The starting design is a 75-residue minibinder that lays its second helix across its target, an alanine racemase C-terminal domain-containing protein from Microbacterium.

Target: MTTDSSAAGIRLLHLSAAQNERLRRACAGDAEAAASFDTELVREPVRLLVEVISTKSVPAGSGVSYGHTYVTTTETVLARVAIGYGHGLPRKAGNRASVTWRATGQMPVRLPIVGRVAMDEFVVDVGSTPVAAGDRVVVFGDAANGEIPLEQWAASIGEPPVAVAACFDARTRRVISA

Starting binder: MSIYEKKLEAMLEILEELAKEYEDDEELSGKLLHAISVAKSRLENIKSGVIDAEEFYKKFLKDFKRLMEEVKERQ

This is the structural model for those sequences.
Amino acid sequence: MTTDSSAAGIRLLHLSAAQNERLRRACAGDAEAAASFDTELVREPVRLLVEVISTKSVPAGSGVSYGHTYVTTTETVLARVAIGYGHGLPRKAGNRASVTWRATGQMPVRLPIVGRVAMDEFVVDVGSTPVAAGDRVVVFGDAANGEIPLEQWAASIGEPPVAVAACFDARTRRVISA
Amino acid sequence: MSIYEKKLEAMLEILEELAKEYEDDEELSGKLLHAISVAKSRLENIKSGVIDAEEFYKKFLKDFKRLMEEVKERQ
């Protein structure tokens, strides 16, 4: 049995009890529940929070991920984020989707996912944003918080929102609200 | 919308067209997709007021010019 490797809450999926039940039914083949999950996101958003493992300053022309697919065009800072396709994050997110970072009391900042999504992590080009190891990024979340809503995030990779939400395994802790 | 936002959006459209045109060139398309991803995210930050449009435009223009030279080399 795969245990939850997020002992410090590394990967957290926040959703209402109702959305969690819709997701369970959708995974069992209930198309009406899948449609309802998607339409209810406006009122009952789903948020994925993930910890930053480390950051690294890199010069222009640096490879970002396995196999070269992505090379930086300028000096920048790259952040490794502790979720990958092995946890259920869609591989299509690389070079297509973004995350949101926010310092306490400040405006949210969009940060692009760059390169290929790896098994246990993906990379974000944070530029000059002062992201640090141990910070959390919001992969998709609540538009009321200035985060990217799941419907927009899923659209960026050409997937239905329910399909994205259904992918995460037990190593992502579900935080269920009433 | 500032003139710099308009310029960045125009550059983004060009990059997206080029990424589609050169999709079979793995090295070039990777660079184009990186630039597209950065530009899209930074544009959102410009619109929300967290970064300066002119400052980012000046930095991104350098990257854009390098990419255009690499595209020209494929021709």

All structures here, and the effect of every swap, are computed rather than measured.

Along helix 2, binder H34 sits among target Y70, V71, T72 and D125, while binder E26 and R42 form salt bridges with target R116 and D125, respectively. Binder N45 hydrogen-bonds to the backbone of target R110. The following loop touches target M107, and helix 3 reaches target T73 and T74.

Q: Binder S41, on helix 2, rests against target R110 and P112. Does S41H leave affinity intact?

A: No, predicted affinity drops sharply, and no reliable binding pose emerges. The ring may be too bulky where the helix approaches the target strand.

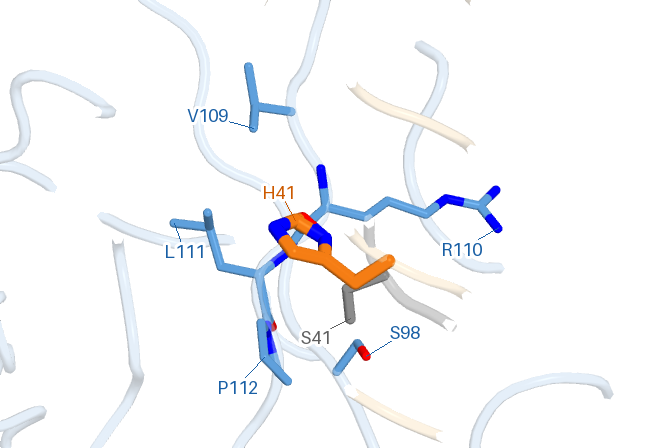
S41H is shown with the old side chain gray, the new one orange, and target S98 and V109 through P112 blue. Throughout, dashed lines are the polar contacts of just the one model drawn; the text counts only contacts that most of the models share.

Q: Were the binder to carry S41M at that same spot, how would it fare?

A: Likely far worse than the start, again without a dependable pose. A flexible side chain does not work either, which suggests limited room. Serine stays.

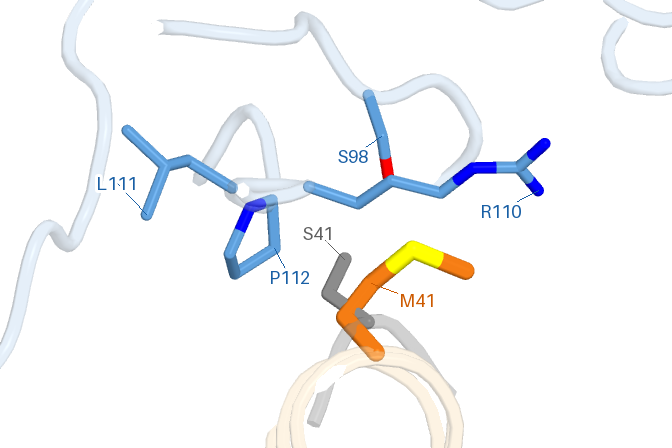
S41M is shown beside target S98, R110, L111 and P112.

Q: Binder H34 touches target Y70 and T72 and hydrogen-bonds with Y70, V71 and D125. Does H34Y reduce affinity?

A: No, predicted affinity rises greatly, and the swap is kept. Tyrosine retains a hydrogen bond to target D125 and nestles against V64, V71, T72 and V114. Its larger ring probably fills this mostly nonpolar patch better.

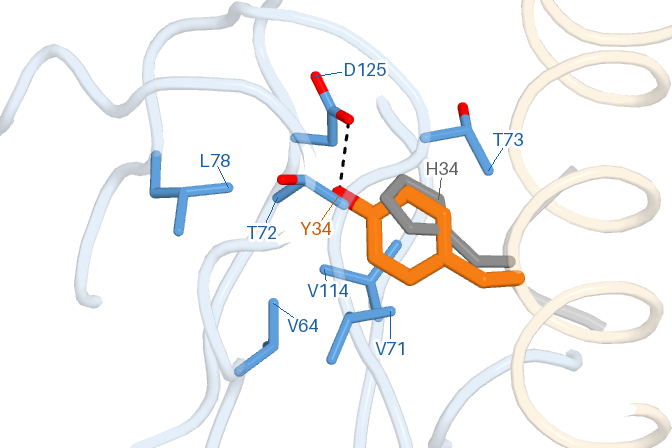
H34Y is shown among target V64, V71, T72, V114 and D125.

Q: Binder L33, on helix 2, now touches target Y70, and binder R66, on helix 3, bonds to the target's T73 backbone. Is binding preserved with L33I and R66Y?

A: Preserved and improved, in the prediction, so both carry forward. I33 touches target Y70 and N95, Y66 finds no lasting contact, and binder E26 loses its salt bridge. Isoleucine may fit more snugly, but neither swap is tested alone.

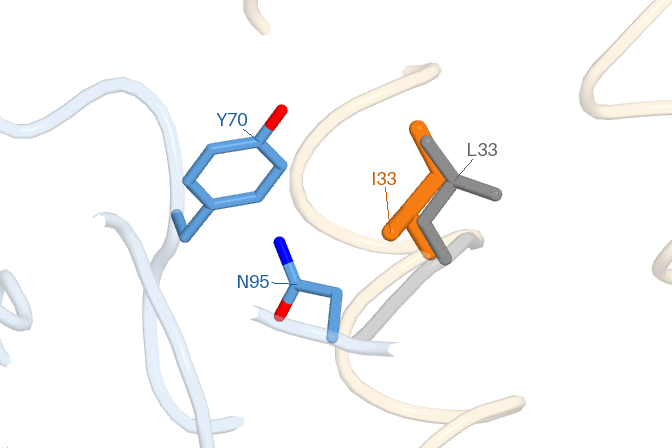
L33I is shown with target Y70 and N95.

Q: Binder V38, in the middle of helix 2, lies against target D125. Does V38I sacrifice binding strength?

A: Yes, predicted strength falls, so valine stays. Isoleucine touches the same residue, so the contacts offer no explanation, though its extra carbon may crowd the site.

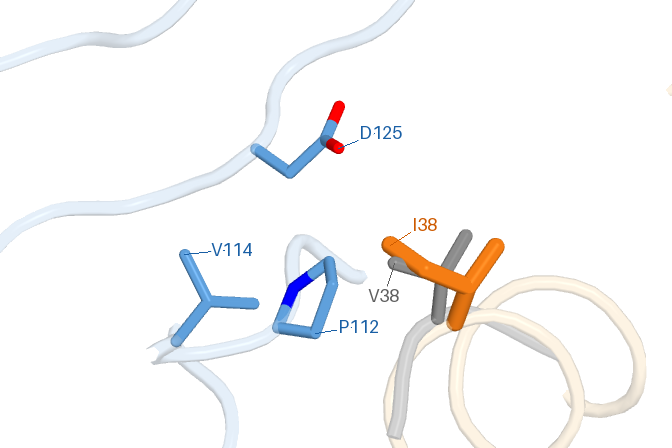
V38I is shown near target P112, V114 and D125.

Q: Binder loop residue V50 leans on target M107. Does V50L leave affinity intact?

A: No, computed affinity drops, and the swap is set aside. Leucine reaches target V109 as well as M107, so lost contact does not account for the decline.

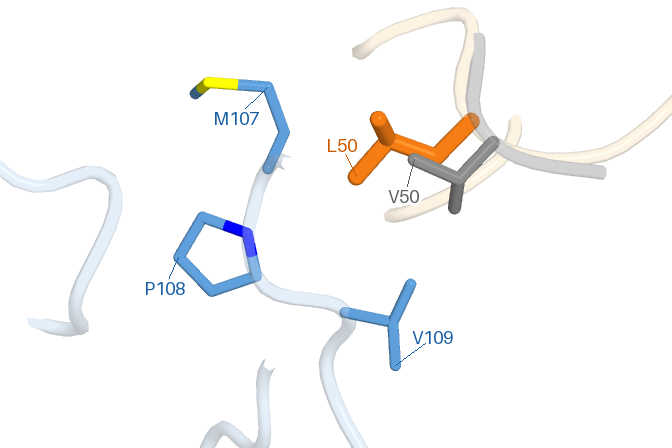
V50L is shown beside target M107, P108 and V109.

Q: On helix 2, binder K31 touches target V71, and binder V38 touches target D125. How would a variant with K31L and V38L fare?

A: Likely far worse than the best design so far, so neither is kept. Both leucines retain the old partners. Crowding at position 38 would agree with V38I, although K31L may contribute.

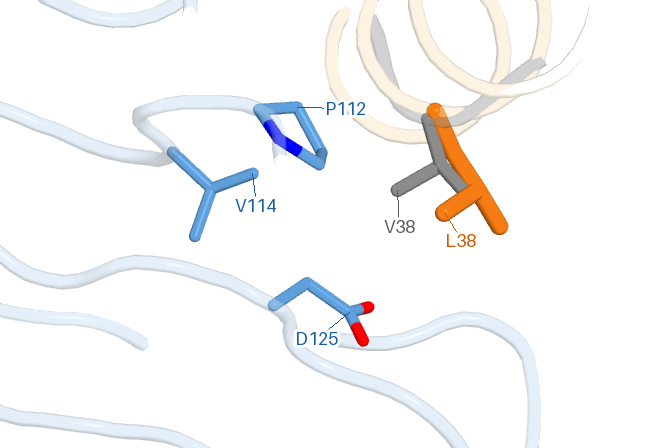
V38L is shown with target P112, V114 and D125.

Q: Binder S37, on helix 2, bonds to the target's N95 backbone, while binder Y66 has no steady partner. Do S37Q and Y66R reduce affinity?

A: No, predicted affinity increases, and both are kept. Q37 lies against target N95, R96 and P112 and hydrogen-bonds to the backbones of A97 and I113. The restored R66 regains its bond to target T73, and binder E44 gains a salt bridge with target R110. Glutamine's longer reach plausibly helps, but the credit cannot be divided.

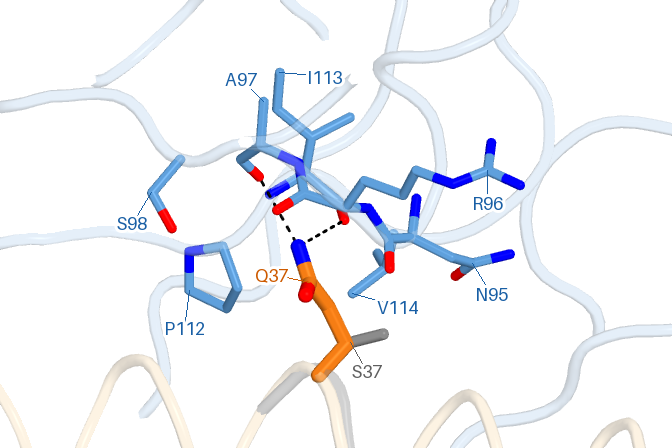
S37Q is shown among target N95, R96, A97, P112 and I113.

Q: Binder Y34 hydrogen-bonds to target D125, and binder D63, on helix 3, touches target T73. Is binding preserved with Y34F and D63N?

A: No, predicted binding is reduced, and both are dropped. F34 keeps the nonpolar contacts but has no hydroxyl for target D125, while N63 bonds to target T73 and touches T74. The missing hydroxyl is a plausible cause, though it is not isolated.

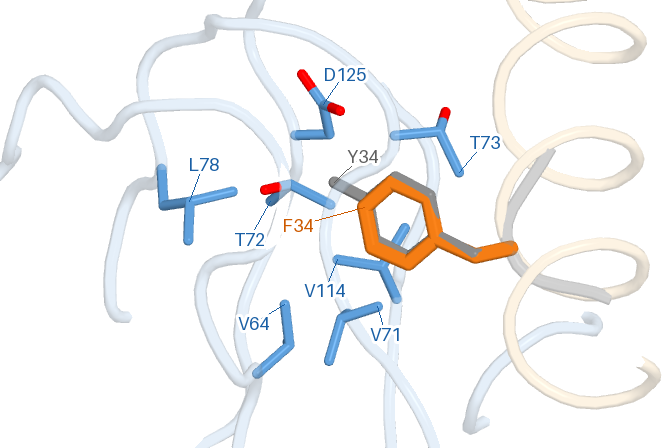
Y34F is shown among target V64, V71, T72, V114 and D125.

Q: Binder E26, early in helix 2, now hydrogen-bonds to target T69, and binder V38 still meets target D125. Do E26N and V38M sacrifice strength?

A: Yes, much of the modelled strength is lost, and neither is kept. N26 only grazes target T69, while M38 stays against D125. The lost bond, added bulk at position 38, or both could be responsible.

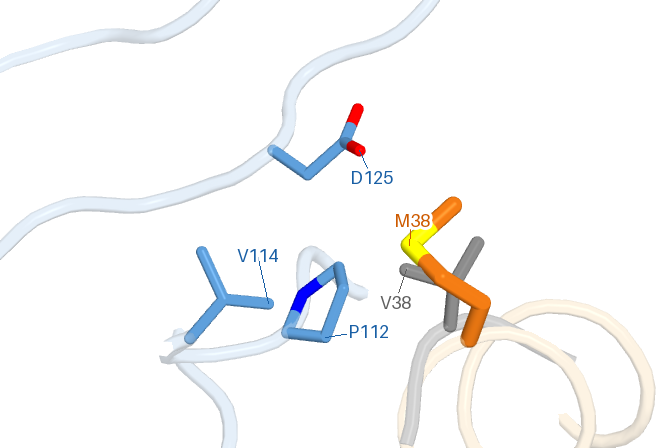
V38M is shown near target P112, V114 and D125.

Q: Binder Q37 bonds to the target backbone at A97 and I113, and binder V50 touches target M107. Do Q37Y and V50T leave affinity intact?

A: No, predicted affinity drops steeply, so both are discarded. Y37 keeps those bonds, adds one to the target's R96 backbone and reaches V114, while T50 still touches M107. However, binder E26 and I33 lose hold of target T69 and N95, respectively. The ring may displace the helix, and polar threonine may suit methionine less well.

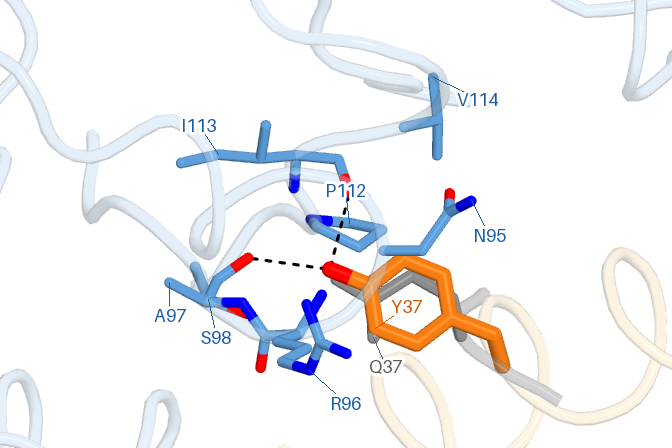
Q37Y is shown with target N95 through S98 and P112 through V114.

Q: Binder E26 bonds to target T69, while binder S41 now bonds to the target's R110 backbone and touches P112. Were the binder to carry E26A and S41E, how would it fare?

A: Likely worse than the best design so far, which stands. A26 hardly reaches target T69. E41 bonds to target S98 and forms a salt bridge with R110, but binder E44 loses its own bridge there. The new charge pair may merely replace an existing one while costing serine's backbone bond.

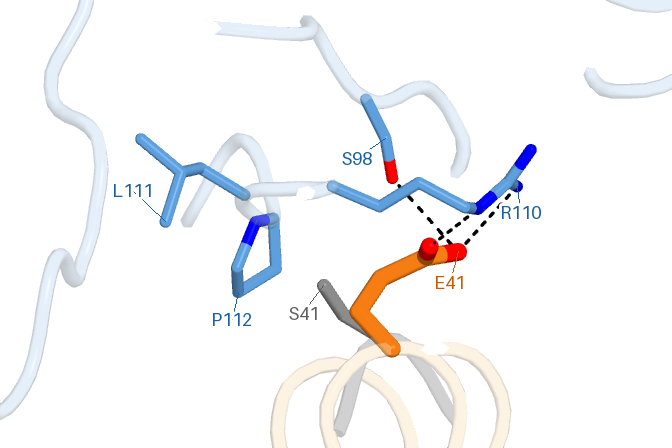
S41E is shown beside target S98, R110, L111 and P112.

Q: Binder I33 touches target Y70 and N95, and binder Q37 bonds to target A97 and I113. Do I33V and Q37K reduce affinity?

A: Yes, computed affinity decreases, and neither carries forward. V33 keeps the same partners. K37 bonds to target S98 and the R96 and A97 backbones but loses I113. Lysine cannot accept a hydrogen bond as glutamine can, which may matter, as may valine's smaller size.

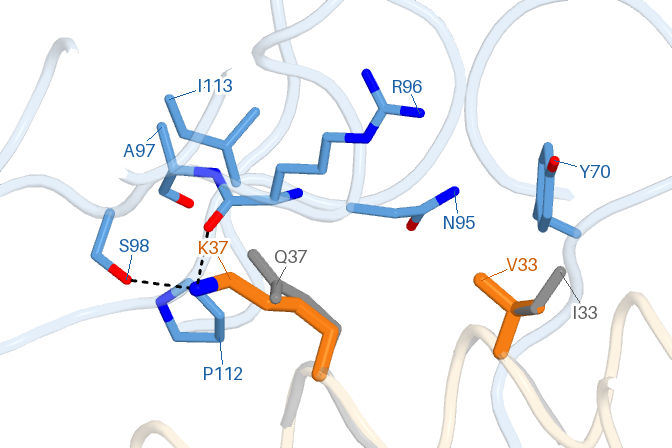
Q37K and I33V are shown with target Y70, N95 through S98, P112 and I113.

Q: Binder Y34 bonds to target D125, and binder S41 to the target's R110 backbone. Is binding preserved with Y34F and S41E?

A: No, predicted binding is greatly reduced, and both are rejected. There is no trustworthy pose to interpret. Each swap has appeared in a poorer variant, so their costs may compound.

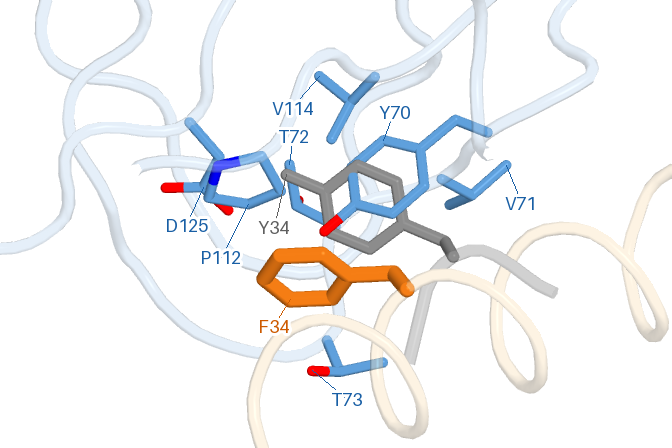
Y34F is shown with target Y70 through T73, P112, V114 and D125.

Q: Binder Y34 fills the patch by target V64, V71 and V114, and binder R66 bonds to the target's T73 backbone. Do Y34K and R66E sacrifice strength?

A: Yes, expected strength falls heavily, with no convincing pose, and neither is kept. Lysine presumably cannot replace the ring's packing, and glutamate cannot donate a hydrogen bond as arginine does.

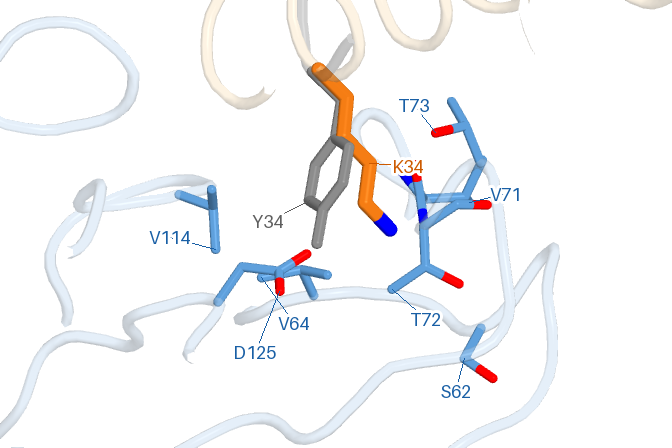
Y34K, laid onto the earlier design's pose, is shown with target V64, V71, T72, V114 and D125.

The best design overall carries L33I, H34Y and S37Q, with R66 restored. It has a confidently modelled interface and is predicted to bind far better than the start.

Final binder: MSIYEKKLEAMLEILEELAKEYEDDEELSGKLIYAIQVAKSRLENIKSGVIDAEEFYKKFLKDFKRLMEEVKERQ

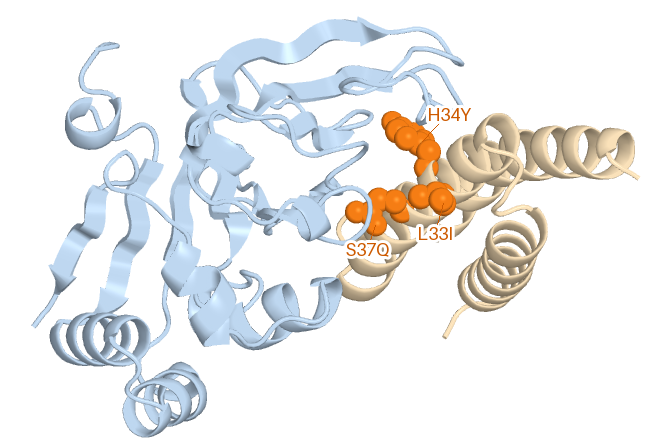
The final complex is shown with the target pale blue, the binder pale orange and the changed side chains as orange spheres.

The predictions favor an interface carried by binder helix 2. The clearest preference is tyrosine at 34, with its ring against target V64, V71 and V114 and its hydroxyl bonded to D125. Paired swaps also support glutamine at 37 to reach the target backbone and isoleucine at 33 against target Y70 and N95. Around these, the favored binder keeps R42 and E44 for salt bridges, E26, N45 and R66 for hydrogen bonds, and valine at 50.

The predictions also favor small side chains at 38 and 41, valine and serine, since every variant that enlarges either fares worse. Avoid bulk there, and be wary of swaps that add contacts locally while breaking others along the helix.